The target is a GCN5-related N-acetyltransferase from Paenibacillus.

Target sequence: MNLRPLISDDRDDVLSLMAEYPLQFPAFVMLRYPARWAAYLQNKNDRTSSYVVMADDDGETIVGHAGYVYNDEVGLYEIVGVVVQKAQARRGIGRAMIHAVCEKIADCGGDQVILYTLGHAETQSTLAFYRQIGFEEMKDERDYFIPGFHRVTFVKTVIRI

Starting minibinder: LERILRRLAELEAIEIPFVDDPIVYMNAQSAIAIEALKLQNEAGDEYPVDSKEYKAVLAAAERVADKLKKDLVDYLAELEERRRQ

A model of the two together, with the target as the first chain:
Amino acid sequence: MNLRPLISDDRDDVLSLMAEYPLQFPAFVMLRYPARWAAYLQNKNDRTSSYVVMADDDGETIVGHAGYVYNDEVGLYEIVGVVVQKAQARRGIGRAMIHAVCEKIADCGGDQVILYTLGHAETQSTLAFYRQIGFEEMKDERDYFIPGFHRVTFVKTVIRI
Amino acid sequence: LERILRRLAELEAIEIPFVDDPIVYMNAQSAIAIEALKLQNEAGDEYPVDSKEYKAVLAAAERVADKLKKDLVDYLAELEERRRQ
């Protein structure tokens, strides 16, 4: 397993990973990513955004994606697009990617990170995952996107040593 | 450009028939969204993100997404009504 920066050829594979989780990545959530990726790929600037993928050892299979954008409205770096291939779930890939993203944010001077995830009755394991890796739930905005699809806000302090 | 915009308009017009399983319905929506988003990726490879061309593709893809979001709201309401009967 090799963590590396996103390249343009990875994007369609990442969309396929997101489609494995229709309750976490319904169609209206996936919309955000091509514009985010295009902005990143056309003008790379770590203070604005960065995206990574986890590739299999043969380098041909994308098994994970994560990234961040700087969120001007809250003044924090925001972790976005966290997804792991369903067949590779529970192998520490999500934790490893989030750790790498948090390290890069700390290198850019970020002291905290924010994350918004989609809350649904059927997605409680996702919330448990973020709690287990040190995120604190700050807010639950019921029916934020559409009825039954909530926005849950998490924050984590990142440590520079 | 005209090919991408024409296909996005076609995707916007697709109607998904009612099914009892919301996951099956949402997976059909995801297939439409993925095609639209791949076209948006193609546009990002060819046009600067601040160009008129890219912005037109982005706006068309947003119409597809807005329609899919509205359709999902309508579908969930219809599913709930049928299950109450």

The structures and binding effects below come from a prediction model, so they are presumably sensible estimates, but none is a measurement.

## Mutant 1

The starting binder is the template, meaning the best design so far. What does I23->S + D45->E do to it?

Prediction: Predicted affinity falls. On binder helix 2, I23 rests against target L23, a hydrophobic contact that the small, polar serine loses. E45 keeps the salt bridge to target R11 and adds a hydrogen bond to target S8, but this evidently does not compensate.

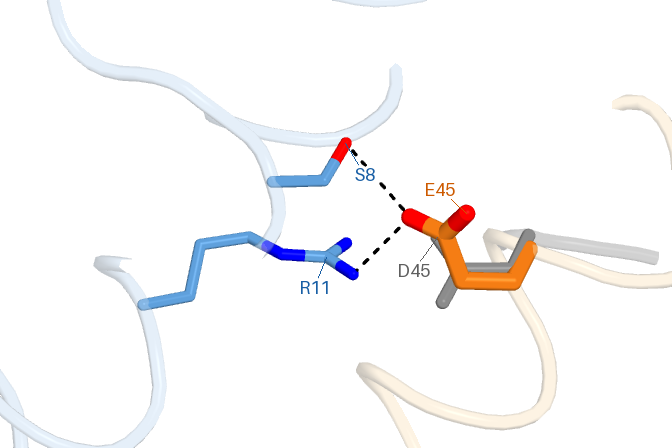
D45->E beside target S8 and R11, with the old side chain gray, the new one orange and target residues blue. Here and below, any dashes link polar atoms that lie close in one sampled model; only those that persist from model to model count as bonds in the text.

## Mutant 2

How does V49->W + V73->T fare?

Prediction: The pair is predicted to weaken binding. In the binder's loop, W49 retains valine's contacts with target A38 and Q42, including the backbone hydrogen bond. On helix 3, the more polar T73 only grazes target I146, which V73 touches firmly.

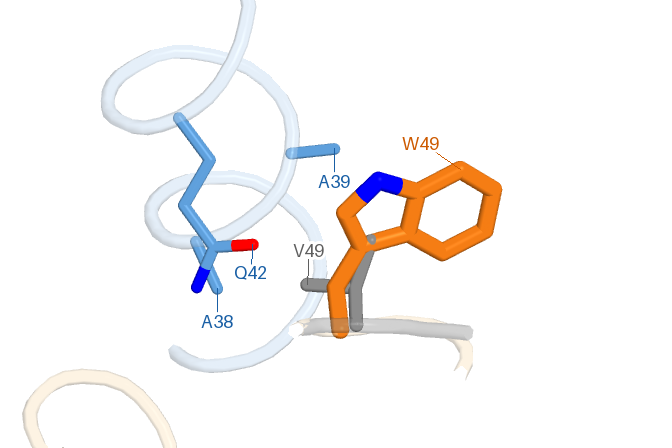
V49->W with target A38, A39 and Q42.

## Mutant 3

What follows from P22->L + L37->G + A59->K?

Prediction: A large predicted loss, with no reliable placement of the binder. Binder P22 and A59 have no lasting target contacts, whereas L37, on helix 2, nestles among target L15, M30, L31 and P34. Glycine removes that side chain, but the other mutations could matter by disturbing the binder's fold.

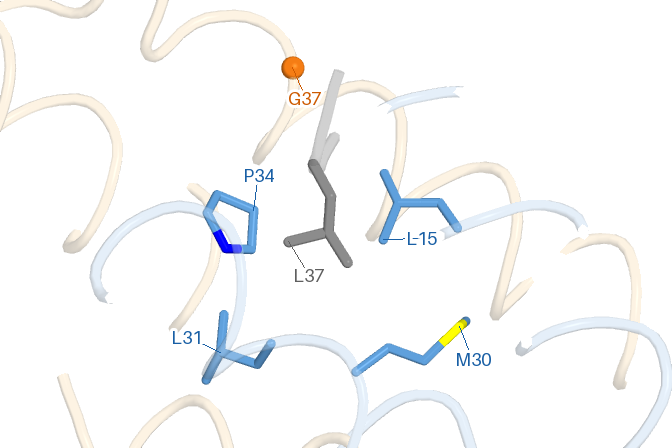
L37->G, overlaid on the template's pose, with target L15, M30, L31 and P34.

## Mutant 4

What about K38->M + N41->E + E62->Q?

Prediction: The mutant is much less likely to bind, by the model. On helix 2, N41 hydrogen-bonds to target D12 and, through a backbone bond, to R11. E41 loses both bonds and brings negative charge near D12, just as M38 removes a lysine from beside that aspartate. Binder Q62 also lets go of target L31.

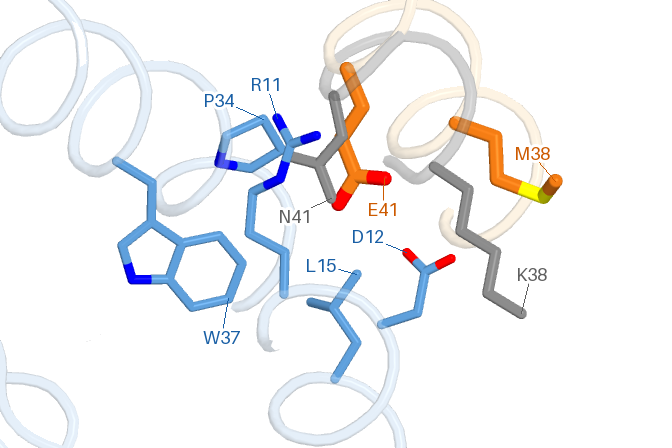
N41->E and K38->M with target R11, D12, L15, P34 and W37.

## Mutant 5

How does the template respond to A33->F + K38->A + E62->G?

Prediction: Predicted affinity falls sharply. F33, on helix 2, reaches beyond target A27 to M30 and L31. However, binder A38 scarcely reaches target D12, and G62 scarcely reaches target L31. Losing the lysine's charge and putting flexible glycine in helix 3 are both plausible costs.

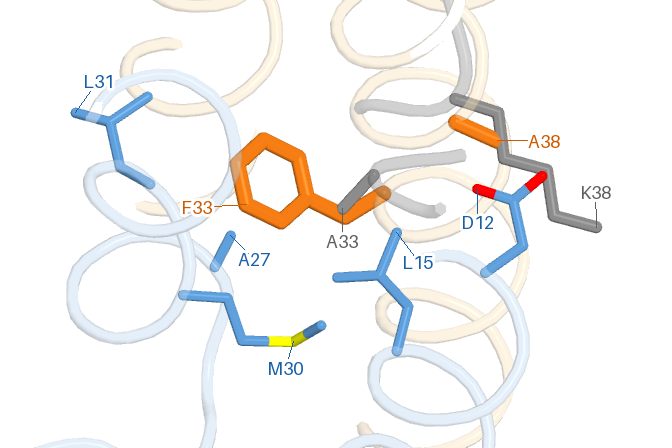
A33->F and K38->A with target D12, L15, A27, M30 and L31.

## Mutant 6

What is the effect of S30->I + V49->W?

Prediction: The mutations are predicted to impair binding. On helix 2, I30 replaces serine's faint contacts with packing against target A19, A27 and M30, while W49 adds target A39 to valine's partners. These gains do not explain the result. Both mutants containing W49 do worse, though neither isolates it.

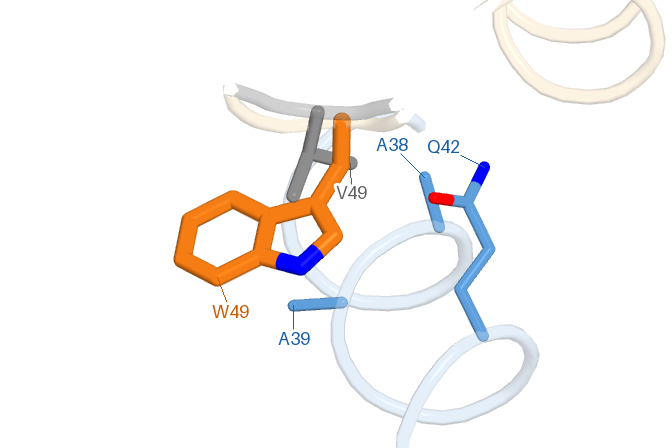
V49->W beside target A38, A39 and Q42.

## Mutant 7

Where does Q40->E + Y54->K lead?

Prediction: To a large predicted loss. Binder E40 still touches target P34, but K54, on helix 3, gives up tyrosine's contact with target A38. Binder G44 and Y47 also lose their backbone hydrogen bonds to target Q42, suggesting that the aromatic ring helps seat the neighboring loop.

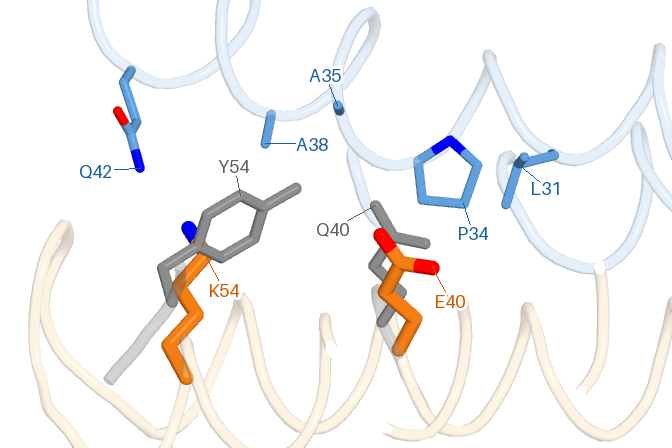
Q40->E and Y54->K with target L31, P34, A35, A38 and Q42.

## Mutant 8

What happens with M26->F + I34->Y + L72->I?

Prediction: Predicted affinity is about unchanged, and the template stays. On helix 2, F26 loses methionine's contacts with target P22, L23 and F149, and Y34, like isoleucine, only brushes the target. Binder I72 trades target I146 for F28. A new hydrogen bond from binder Q40 to the backbone of target L31 may offset the losses, or those contacts may matter little.

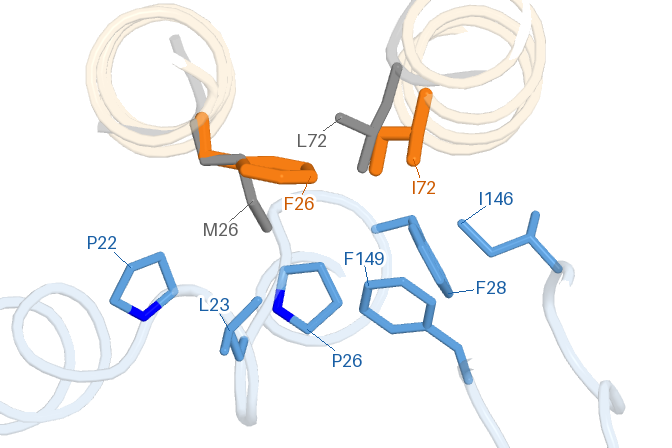
M26->F and L72->I with target P22, L23, P26, F28, I146 and F149.

## Mutant 9

How does S30->F + L37->W + Y54->M compare with the template?

Prediction: It is less likely to bind, by the model. Binder F30 meets target A19, A27 and M30, and the new tryptophan extends to target R11, D12 and W37 while leaving M30 and L31. Meanwhile binder M54 loses target A38, and binder I23 and M26 lose target L23. Added bulk seems to rearrange the fit without improving it.

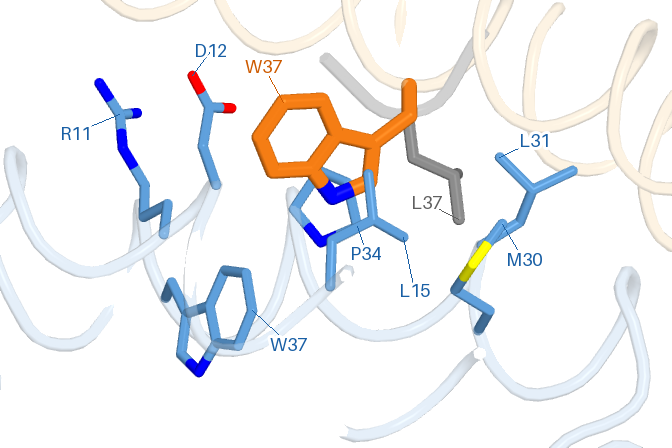
Binder L37->W among target R11, D12, L15, M30, L31, P34 and W37.

## Mutant 10

What comes of I23->F + K38->R + Y54->R?

Prediction: The combination is predicted to weaken binding greatly. Binder F23 keeps target L23 and adds E122. R38, although still positive, loses target D12, so charge alone apparently does not secure that contact. R54 hardly meets target A38, and binder G44 again loses its bond to target Q42.

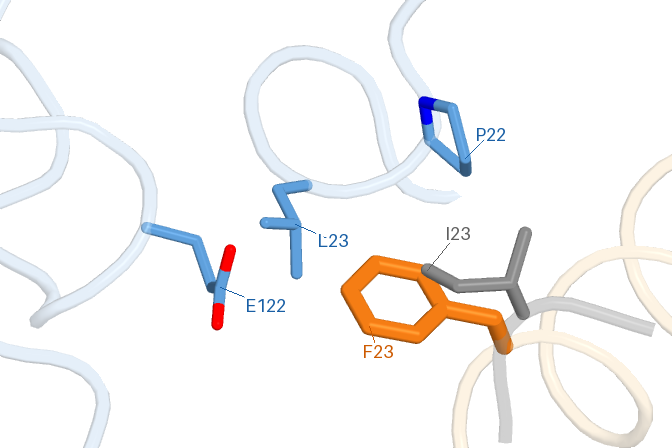
I23->F with target P22, L23 and E122.

## Mutant 11

What does K38->L + N41->Y do?

Prediction: Predicted affinity drops steeply. Binder L38 makes no lasting contact, and Y41 leans on target R11 without asparagine's hydrogen bonds. Both mutations remove a partner of target D12, which suggests that this charged patch needs well-placed polar groups.

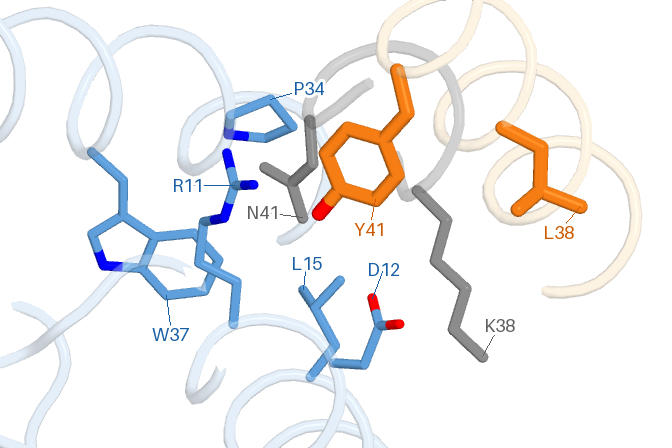
N41->Y and K38->L with target R11, D12, L15, P34 and W37.

## Mutant 12

How does N41->D + E62->R + L72->V turn out?

Prediction: A large predicted loss, and the binder shifts position. D41 forms a salt bridge with target R11 but, lacking asparagine's amide donor, loses the bond to target D12. Binder R62 leaves target L31, and V72 moves from target I146 to F28. Helix 2 also loses contact with target L15, A27 and F149.

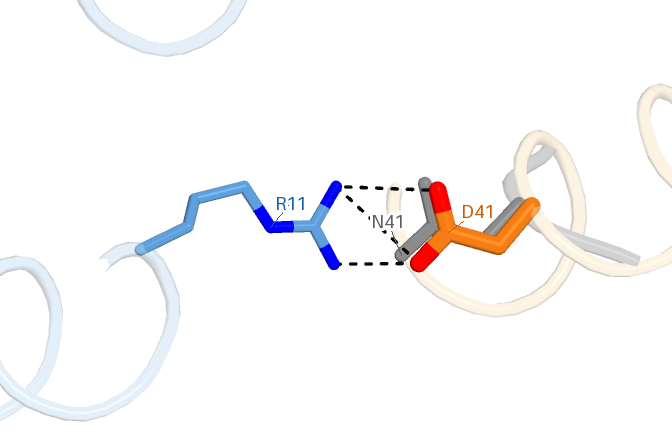
N41->D with target R11, the template overlaid on the new pose.

## Mutant 13

What is the result of Y47->M + A61->P?

Prediction: The mutant is about as likely to bind, by the model, and is not kept. Loop residue 47 bonds to target Q42 through the backbone, which methionine supplies as well as tyrosine. Binder P61, like alanine, only skims target L31, and appears tolerated despite proline's tendency to disrupt helices.

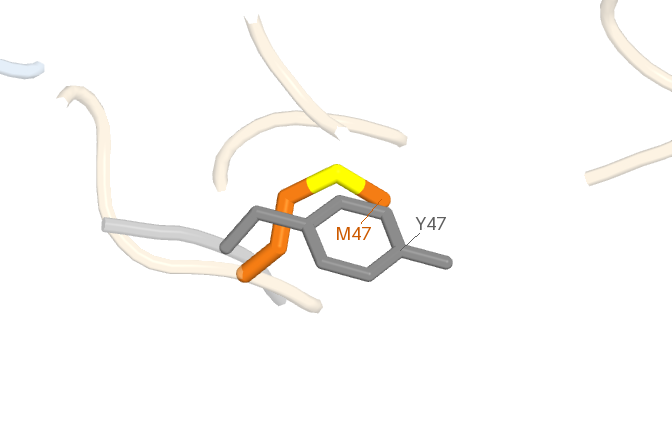
Y47->M, with no target residue near enough to draw.

## Mutant 14

What about Q29->S + N41->Y + V73->F?

Prediction: These mutations are predicted to impair binding severely. Binder S29 remains marginal at target A27, while F73 spreads across target F28, F145 and I146. Y41 touches target L15 and W37 and bonds to the backbone of R11, but the bond to D12 is gone, as in every replacement of N41. Binder I23 and M26 also lose target L23.

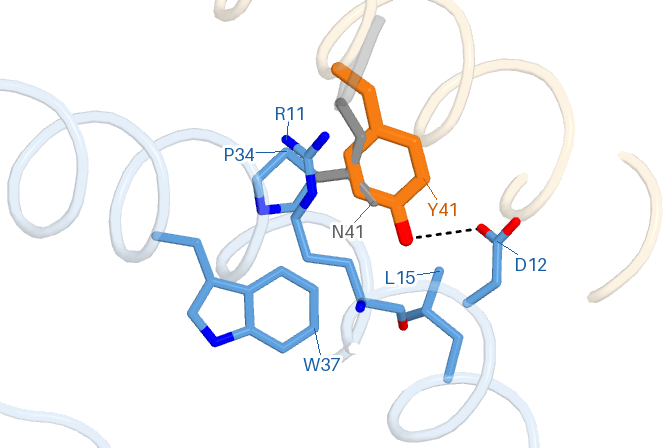
N41->Y beside target R11, D12, L15, P34 and W37.

## Mutant 15

How does D20->P + N27->S + A36->H fare?

Prediction: Predicted affinity rises, and this mutant becomes the template. Binder position 20, in a loop, has no steady contact before or after. On helix 2, S27 grazes target P22 much as asparagine does, and H36 newly brushes target L31, which binder V64 now contacts. These small changes explain little, though proline may stiffen the loop.

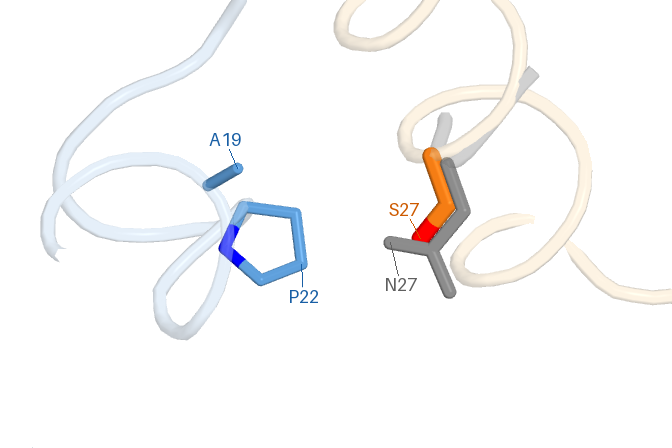
N27->S with target A19 and P22.

## Mutant 16

What does M26->Q + L37->G do to this template?

Prediction: The pair is predicted to strengthen binding and is carried forward. Binder Q26 keeps target P22 but releases L23, P26 and F149, and G37 only skims leucine's former partners. Binder A33 now reaches target M30 and L31, and I34 gains target A19 while losing M30, so less bulk may let helix 2 settle differently. L37->G also appears in mutant 3, so its effect may depend on context, or the other mutations there may cause that predicted loss.

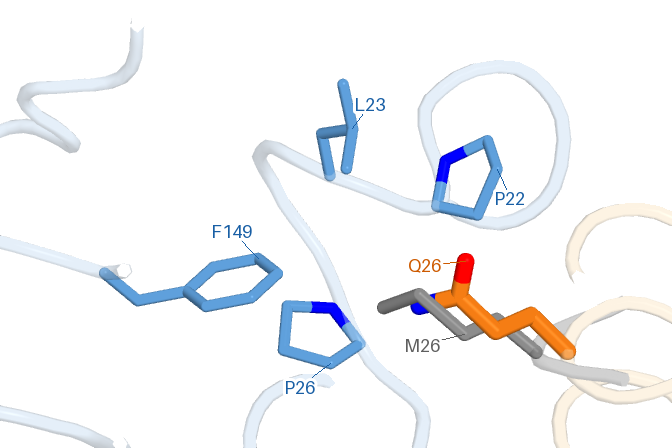
M26->Q with target P22, L23, P26 and F149.

## What the target wants

The best design overall is mutant 16, which carries D20->P + M26->Q + N27->S + A36->H + L37->G. It has a confidently modelled interface and higher predicted affinity than the start.

Final sequence: LERILRRLAELEAIEIPFVPDPIVYQSAQSAIAIEHGKLQNEAGDEYPVDSKEYKAVLAAAERVADKLKKDLVDYLAELEERRRQ

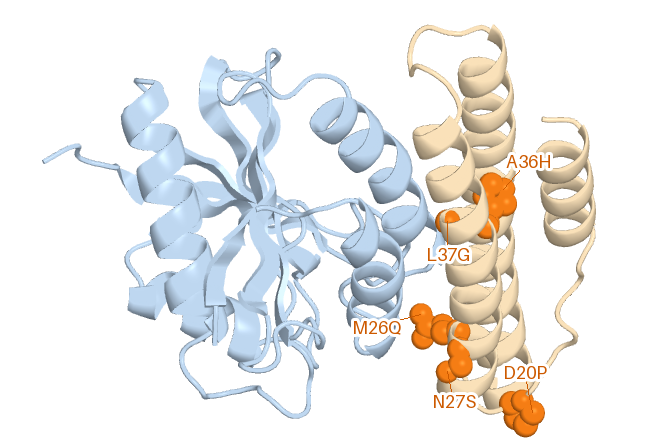
The final complex, with the target pale blue, the binder pale orange and mutated side chains as orange spheres.

The predictions favor a polar anchor on binder helix 2: lysine at 38 and asparagine at 41 facing target D12, with N41 and acidic D45 engaging target R11. Every mutant replacing K38 or N41 shows a large predicted loss, although always alongside other mutations.

They also favor the backbone bonds from binder positions 44, 47 and 49 to target Q42, with compact V49 and aromatic Y54 against target A38. Modest hydrophobic side chains cover the rest: binder A33 and A65 at target L31, I34 at target L15 and A19, and L72 and V73 at target I146. Binder K69 adds a hydrogen bond to the backbone of target F145.

The predictions argue against acidic or aromatic residues at binder position 41 and positive charges at 54. More tentatively, they disfavor extra bulk at 30 and 49 and replacing E62. Positions 26 and 37 need not be large and hydrophobic, and added contacts alone do not reliably raise predicted affinity.